# Nanobody substitutions against a Polarella glacialis PDZ domain-containing protein

The target sequence, from a PDZ domain-containing protein of Polarella glacialis, is: MGQKCCSQQRSCELEEPAVVVQLESVGTVLLHETIKEDIFTVILDKGVVKKLGVNVDDAPDPRGLTVVEITGGLAEKWNSENPEQKIKVGDIICEVNGESQRAAMLDRCKEDDKLVVRVLRIG

The starting binder is a nanobody (VHH): QVQLVESGGGLVQAGGSLRLSCAASGSLSRIQAMGWYRQAPGKQRELVAAINDGGQTIYADSVKGRFTLSRDNAKNTVYLQMNSLKPEDTAVYYCNVDTRYSYWGQGTQVTVSS

Here is the predicted structure of the unmutated complex.
Amino acid sequence: MGQKCCSQQRSCELEEPAVVVQLESVGTVLLHETIKEDIFTVILDKGVVKKLGVNVDDAPDPRGLTVVEITGGLAEKWNSENPEQKIKVGDIICEVNGESQRAAMLDRCKEDDKLVVRVLRIG
Amino acid sequence: QVQLVESGGGLVQAGGSLRLSCAASGSLSRIQAMGWYRQAPGKQRELVAAINDGGQTIYADSVKGRFTLSRDNAKNTVYLQMNSLKPEDTAVYYCNVDTRYSYWGQGTQVTVSS
Repeated sequence: MGQKCCSQQRSCELEEPAVVVQLESVGTVLLHETIKEDIFTVILDKGVVKKLGVNVDDAPDPRGLTVVEITGGLAEKWNSENPEQKIKVGDIICEVNGESQRAAMLDRCKEDDKLVVRVLRIG
Repeated sequence: QVQLVESGGGLVQAGGSLRLSCAASGSLSRIQAMGWYRQAPGKQRELVAAINDGGQTIYADSVKGRFTLSRDNAKNTVYLQMNSLKPEDTAVYYCNVDTRYSYWGQGTQVTVSS
């Protein structure tokens, strides 16, 4: 069951159809875990540290940019300063400075020094 | 269902001040961040200032020291105090409120004349 993204007023909310594609077997454990989505806002300021420090998956994902690695930079600084809202591998960046389309988010990450980043956590 | 009401824009001479406000109402889930963006003619919309639920703030370099963002959590309202205004601050200012969804106001015009 996918849930929702943060960008458009009417686009992210699903009426429960918390419909899941299920595999009926030993794989049930893999599919029956309750999908818990949490979204939080990260503020990153490129000062002396210019590197965002996050690698994202190249694969298309309508929810956004999946974090596959945290390599240092601003993400590590944020995590050290915000231990209760760390950015983690597997998190999905779904909005950057008001942009929710993949290319636009990447452009904001490259071009802007002040970043308001929406992070979706699955599970 | 959710509405953002922006106010406080207008015409002001350079060096002057304006205070923008944005009140969020309706069926709101927990507010995670609030802020202001602006768009000048012919330019991309840009972040002006934002504050998250932990109280951390961020300001564009062009406004830092002149603009102050504040919020009133009881009223779900964010304010932007804009001092020492310059002609380059002329733009439509948009309120943004992040909950589970990202909401945007209709925009309020700020015009700074020399």

The site is mostly a face of target strands, with I39, T41 and I43 along one stretch and K114, V116 and R118 along another, beside E95 and the loop bearing N97 and G98. The nanobody covers it with all three CDRs and the framework residues Y37, L47, D61 and W104. Numbering is sequential along each chain and follows no antibody scheme.

All structures here are models, and the effects on binding are computed estimates that no experiment has tested. Each design is made from, and compared with, the best one so far, called the template.

1. N52F, in CDR2, sharply reduces predicted binding. The template's asparagine rests against target I43, whereas the phenylalanine variant cannot be placed on the target with confidence. An aromatic ring may be too bulky here, but without a reliable complex that is only a guess.

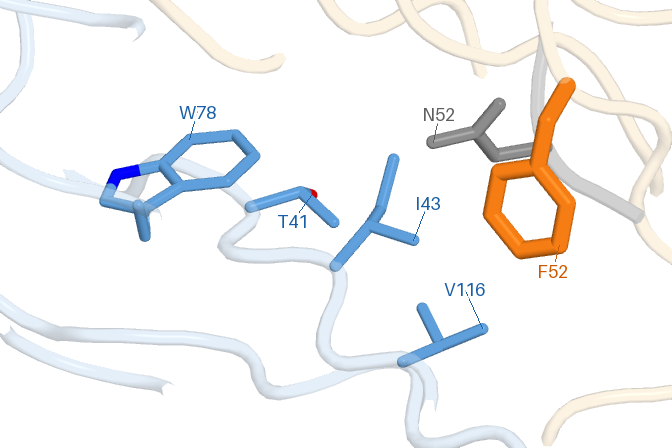
N52F near target T41, I43, W78 and V116, with the old side chain in gray, the new one in orange and target residues in blue. These views use one predicted model apiece and draw its polar contacts as dashes; some don't hold up in repeat predictions, and the text doesn't count them.

2. With A50M, also in CDR2, predicted binding is reduced. The alanine only grazes target I43 and V116, and methionine reaches far enough to pack against V116. That looks like a sensible hydrophobic pairing, so the contacts do not explain the loss.

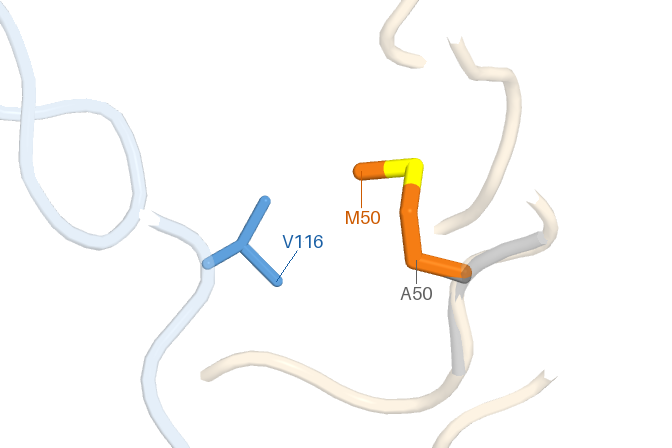
A50M beside target V116, with the old binder laid onto the new pose.

3. S102N, in CDR3, brings a large drop in predicted binding. The serine donates a hydrogen bond to target E95. Asparagine could in principle do the same, yet no dependable binding mode emerges, which suggests that the size and geometry of the donor matter.

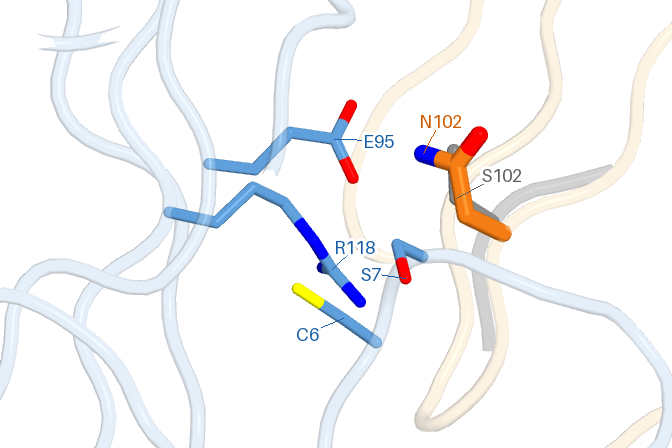
S102N near target C6, S7, E95 and R118, with the variant laid onto the earlier design's pose.

4. Predicted binding is greatly reduced by S102R. Arginine might seem a natural replacement for the serine facing target E95, but the model leaves its docking uncertain. A long cation may be hard to accommodate with the target's own R118 nearby.

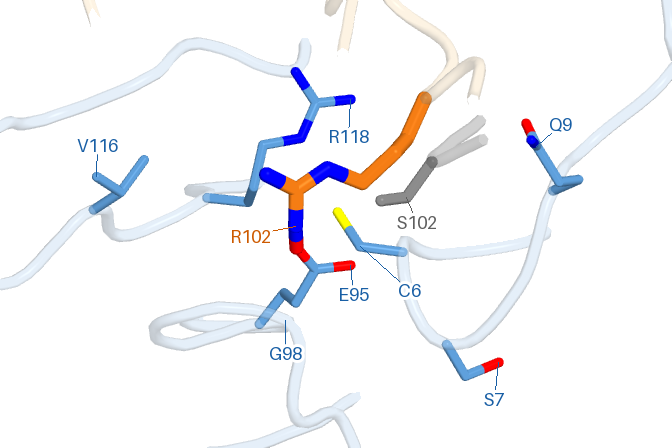
S102R with target C6, S7, Q9, E95, G98, V116 and R118.

5. S102G reduces predicted binding. Glycine has no hydroxyl to offer target E95 and only brushes target R118. Binder R100 gains a salt bridge to target E37, while binder Q32 loses its hydrogen bond to R118. The new ion pair apparently does not make up for the lost bonds.

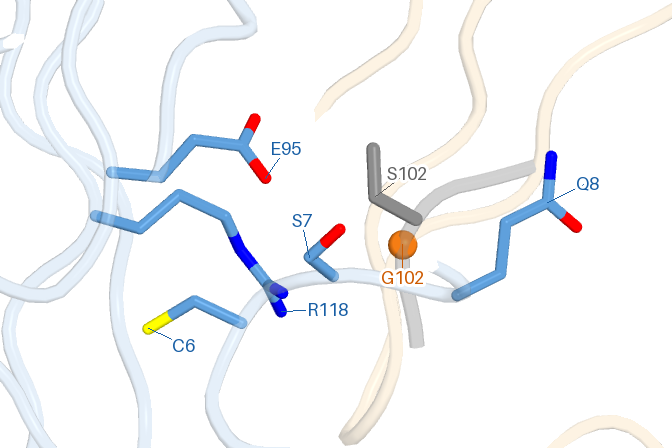
S102G with target C6, S7, Q8, E95 and R118.

6. D98I, in CDR3, improves predicted binding and becomes the template. The aspartate forms a salt bridge with target R118 but also sits near target E95, a like charge. Isoleucine gives up both electrostatic interactions and still packs against R118, so the repulsion may have cost more than the bridge was worth. The neighbors adjust too: the backbone hydrogen bond to R118 passes from binder T99 to R100, and binder Q32 loses its bond to R118 while coming to rest on target F40.

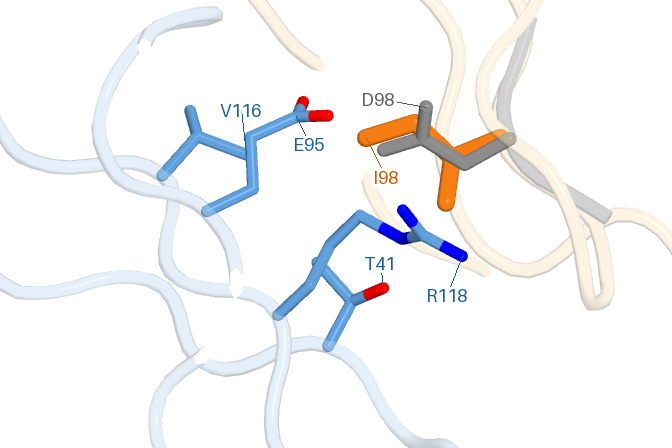
D98I with target T41, E95, V116 and R118.

7. For A33S, in CDR1, predicted binding is essentially unchanged. Serine sits more closely against target T41 than alanine does, and the nanobody shifts. Binder N52 gains a hydrogen bond to the T41 backbone, while binder Q32 loses its bonds to T41 and trades packing on target F40 for I39. The exchange seems about even, and the template keeps alanine.

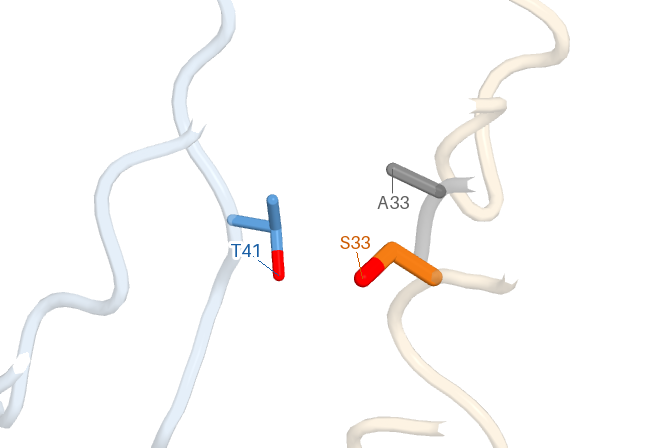
A33S beside target T41.

8. Y101D, in CDR3, makes no real difference to predicted binding. In this template the tyrosine is only in glancing contact with target R118, and the same goes for aspartate, which forms no salt bridge. An acid seems to gain little from merely being near the arginine.

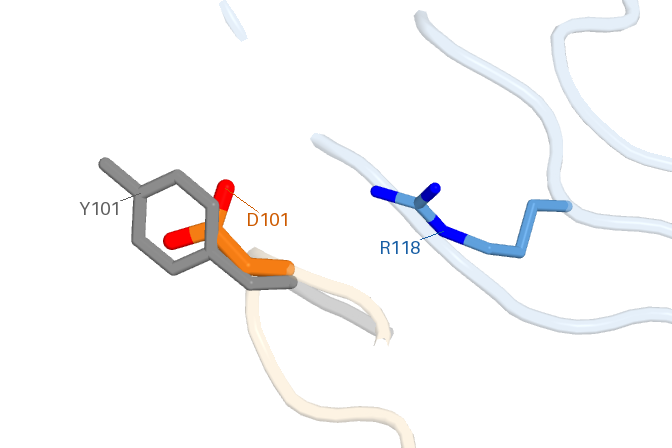
Y101D beside target R118.

9. S102R, now on the I98 template, greatly reduces predicted binding. The serine here both bonds to target E95 and leans on target R118, while the arginine variant again has no trustworthy placement. Removing the acid at binder position 98 has not made it acceptable.

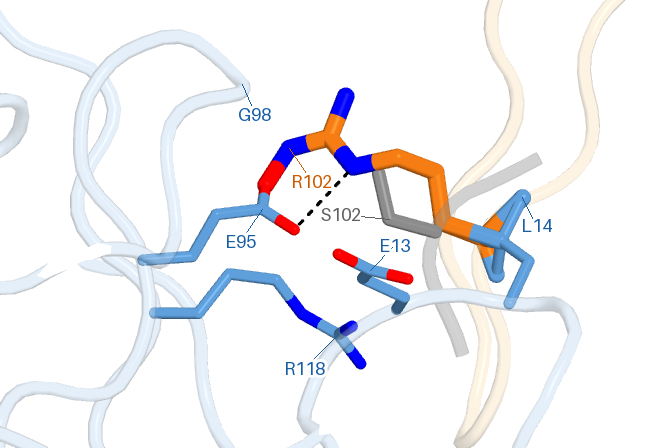
S102R with target E13, L14, E95, G98 and R118.

10. Predicted binding stays about the same with R100H, in CDR3. Histidine adds packing against target I39 and retains the backbone hydrogen bond to target R118. Because that bond uses the binder's main chain, it plausibly depends little on which side chain is present.

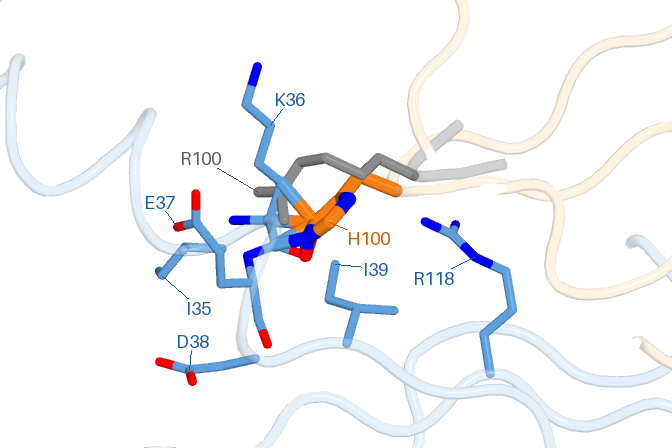
R100H with target I35, K36, E37, D38, I39 and R118.

11. On the I98 template, S102G causes a steep fall in predicted binding. The hydrogen bond to target E95 and the packing on target R118 dwindle to faint contacts. Binder Q32 also lets go of target F40 and T41. Binder N52 newly engages T41 and binder Q56 meets target W78, but these gains do not appear to replace the serine.

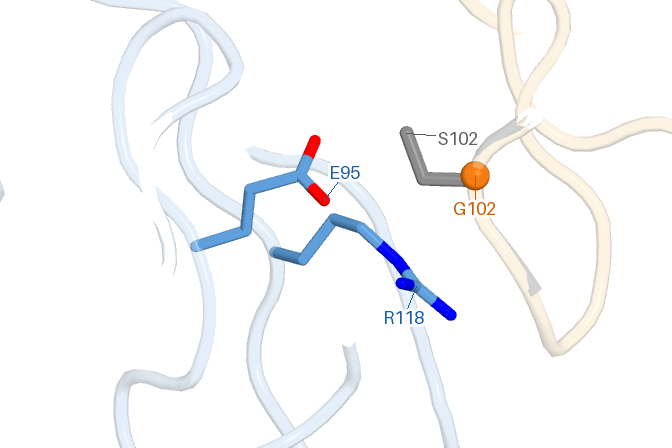
S102G near target E95 and R118, with the old binder laid onto the new pose.

12. I58M, in CDR2, leaves predicted binding much reduced. Isoleucine packs against target I43 and K114. Methionine keeps both and extends to target L115, but framework L47 of the binder loses contact with target N97. The longer, more flexible chain may disturb the seating of the framework, though the contacts hardly account for so large a loss.

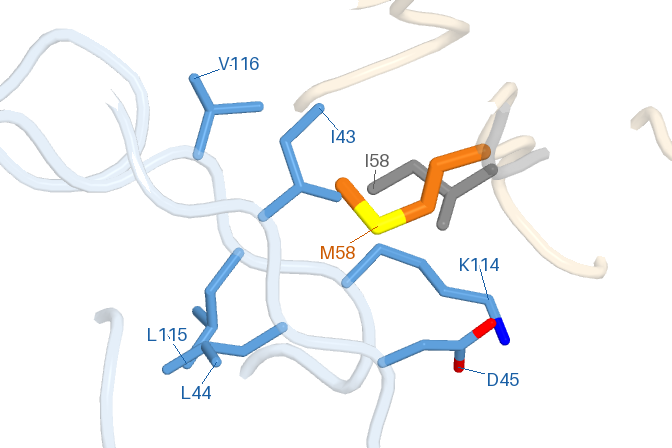
I58M with target I43, L44, D45, K114, L115 and V116.

13. With Y101S, predicted binding is effectively unchanged. Serine, like tyrosine, only skims target R118. Aromatic, acidic and small polar residues all fare alike, as expected of a position at the margin of the interface.

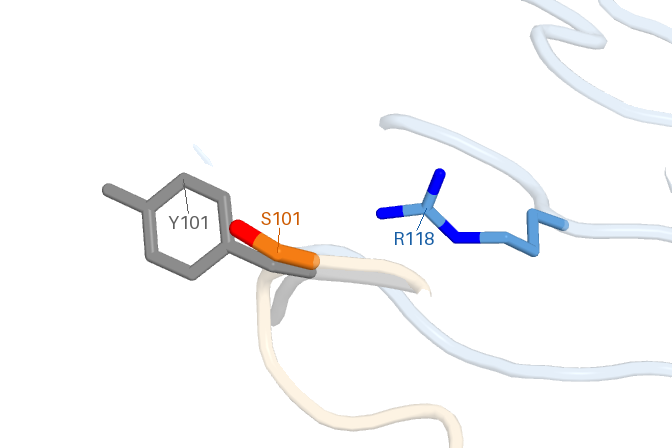
Y101S beside target R118.

14. Predicted binding is improved by Q32N, in CDR1, which joins I98 in the template. Glutamine hydrogen-bonds to the backbone of target I39 and T41 and to the T41 side chain, and packs on F40. The shorter asparagine simply lies against I39. The nanobody shifts, letting binder N52 bond to the T41 backbone and binder Q56 pack on target W78, while binder S102 comes off target R118. Better seating of CDR2 may contribute, but similar contacts arise in designs 7 and 11 without benefit, so they cannot be the whole explanation.

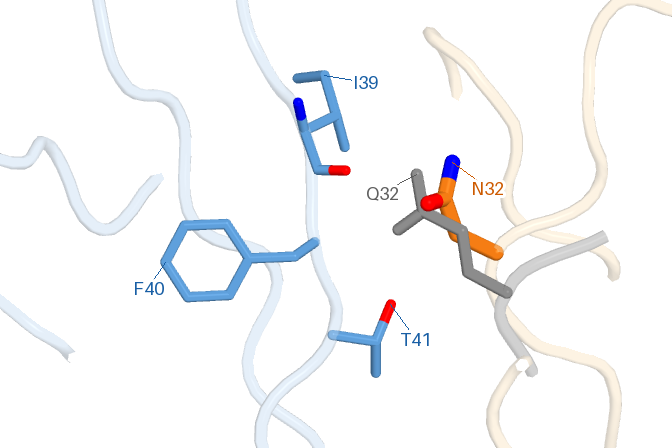
Q32N with target I39, F40 and T41.

15. I98G improves predicted binding and is carried forward along with N32. Glycine gives up nearly all of the isoleucine's packing on target R118, and binder R100 loses its backbone bond to that residue. In return, binder N32 hydrogen-bonds to R118 and, through both backbone and side chain, to target T41. Glycine probably leaves room for this polar network while, like isoleucine, keeping negative charge away from target E95.

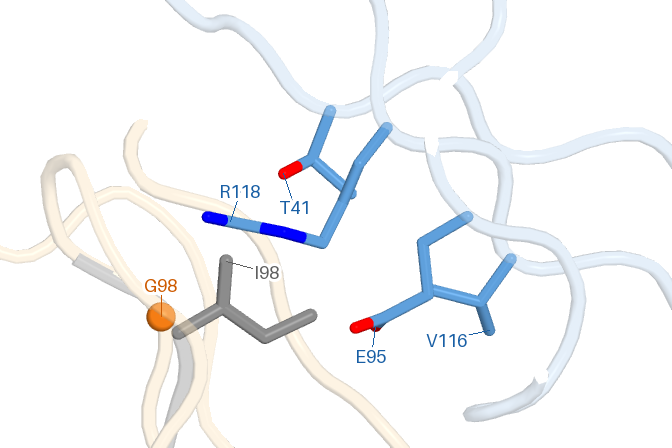
I98G with target T41, E95, V116 and R118.

16. N52L reduces predicted binding severely. Asparagine now packs on target T41 and I43 and hydrogen-bonds to the T41 backbone, whereas leucine retains only the I43 contact. The nanobody moves, breaking the bonds from binder N32 to T41 and the salt bridge from binder R30 to target D38. Taken with N52F, this suggests that the exposed backbone of the target strand needs a compact polar partner.

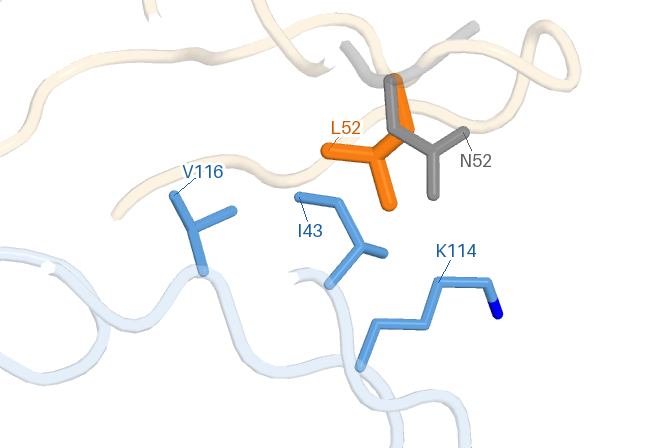
N52L near target I43, K114 and V116, with the old binder laid onto the new pose.

17. On the N32/G98 template, S102R lowers predicted binding by a wide margin. This time the arginine is placed, replacing the serine's hydrogen bond with a salt bridge to target E95 and a hydrogen bond to target S100. These contacts look favorable and do not explain the result. With asparagine and glycine also faring worse, the likeliest reading is that a small hydroxyl suits this position better than charge complementarity does.

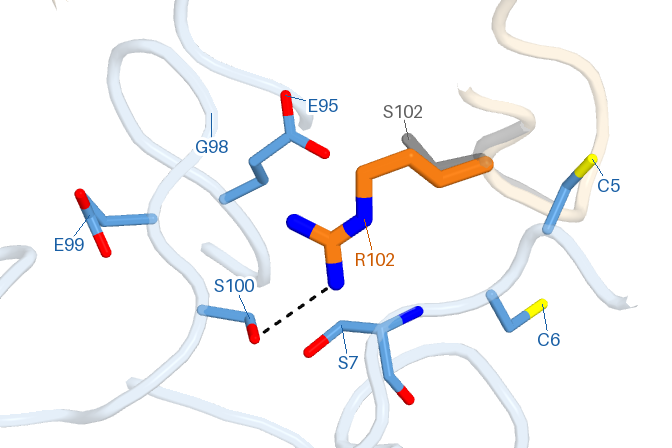
S102R near target C5, C6, S7, E95, G98, E99 and S100, with the old binder laid onto the new pose.

18. Predicted binding is reduced with I58G. The isoleucine lies across target I43, D45 and K114, and glycine retains only a trace of the I43 contact. Binder A50 closes onto target V116, but binder N32 loses its backbone bond to target T41. Since methionine is also worse, the compact branched shape of isoleucine seems to be what this surface prefers.

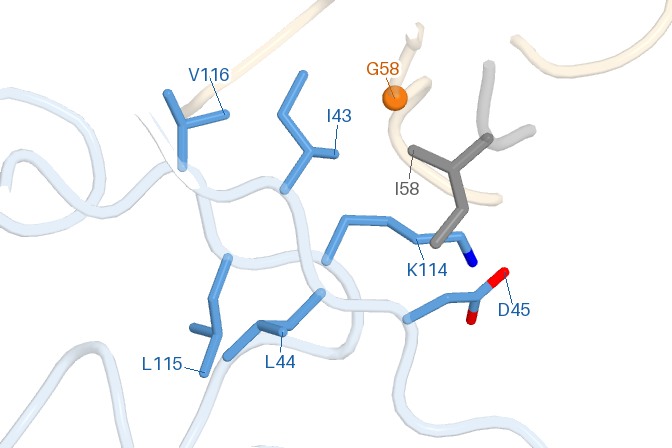
I58G with target I43, L44, D45, K114, L115 and V116.

19. N32Q leaves predicted binding about where it is, and the template retains asparagine. Glutamine keeps the main-chain bond to target T41 and packs on target I39, but lacks asparagine's other bonds to I39, T41 and R118. The contacts do not show why this costs so little. The advantage of asparagine in design 14 appears to depend on context, fading once binder position 98 is glycine.

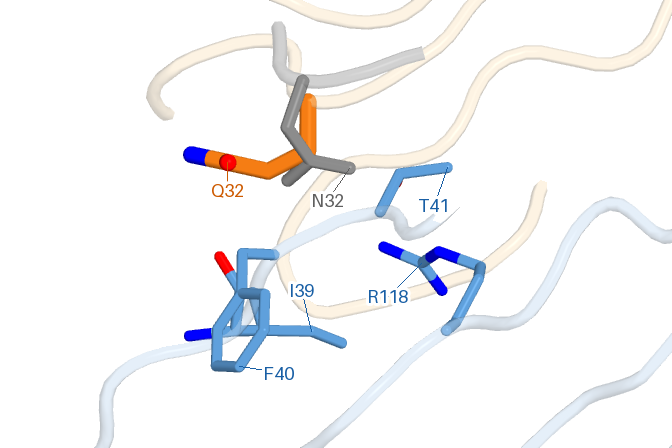
N32Q with target I39, F40, T41 and R118.

The best design is number 15, which is Q32N/D98G relative to the start. Its predicted binding is greatly improved, and its interface is modeled with confidence.

Its sequence is: QVQLVESGGGLVQAGGSLRLSCAASGSLSRINAMGWYRQAPGKQRELVAAINDGGQTIYADSVKGRFTLSRDNAKNTVYLQMNSLKPEDTAVYYCNVGTRYSYWGQGTQVTVSS

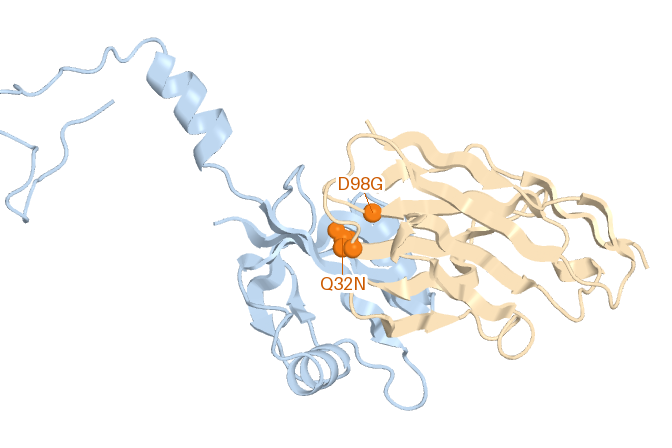
The whole final complex, with the target in pale blue, the binder in pale orange and the positions that differ from the start as orange spheres.

The predictions favor a binder that meets the target's I39 to I43 strand with polar groups. That means an amide at binder position 32, either asparagine or glutamine alongside G98, and asparagine at 52 to bond with the backbone of target T41. Binder I58 supplies branched hydrophobic packing over target I43 and K114, and binder S102 offers a small hydroxyl to target E95. Binder position 98 does best uncharged and minimal, leaving target R118 to binder N32 and the backbone of T99. Around these, binder Y37, L47 and W104 cover the target's N97 and G98 loop, and binder R30 and D61 pair with target D38 and K114, although none of those binder residues is varied here.

Binder positions 33, 100 and 101 tolerate the substitutions tried, without predicted gain. The models argue against large hydrophobic residues at binder position 52, methionine at 50 or 58, glycine at 58, an acid at 98, and asparagine, arginine or glycine at 102. On this surface, an added contact or salt bridge is by itself a poor guide to predicted binding.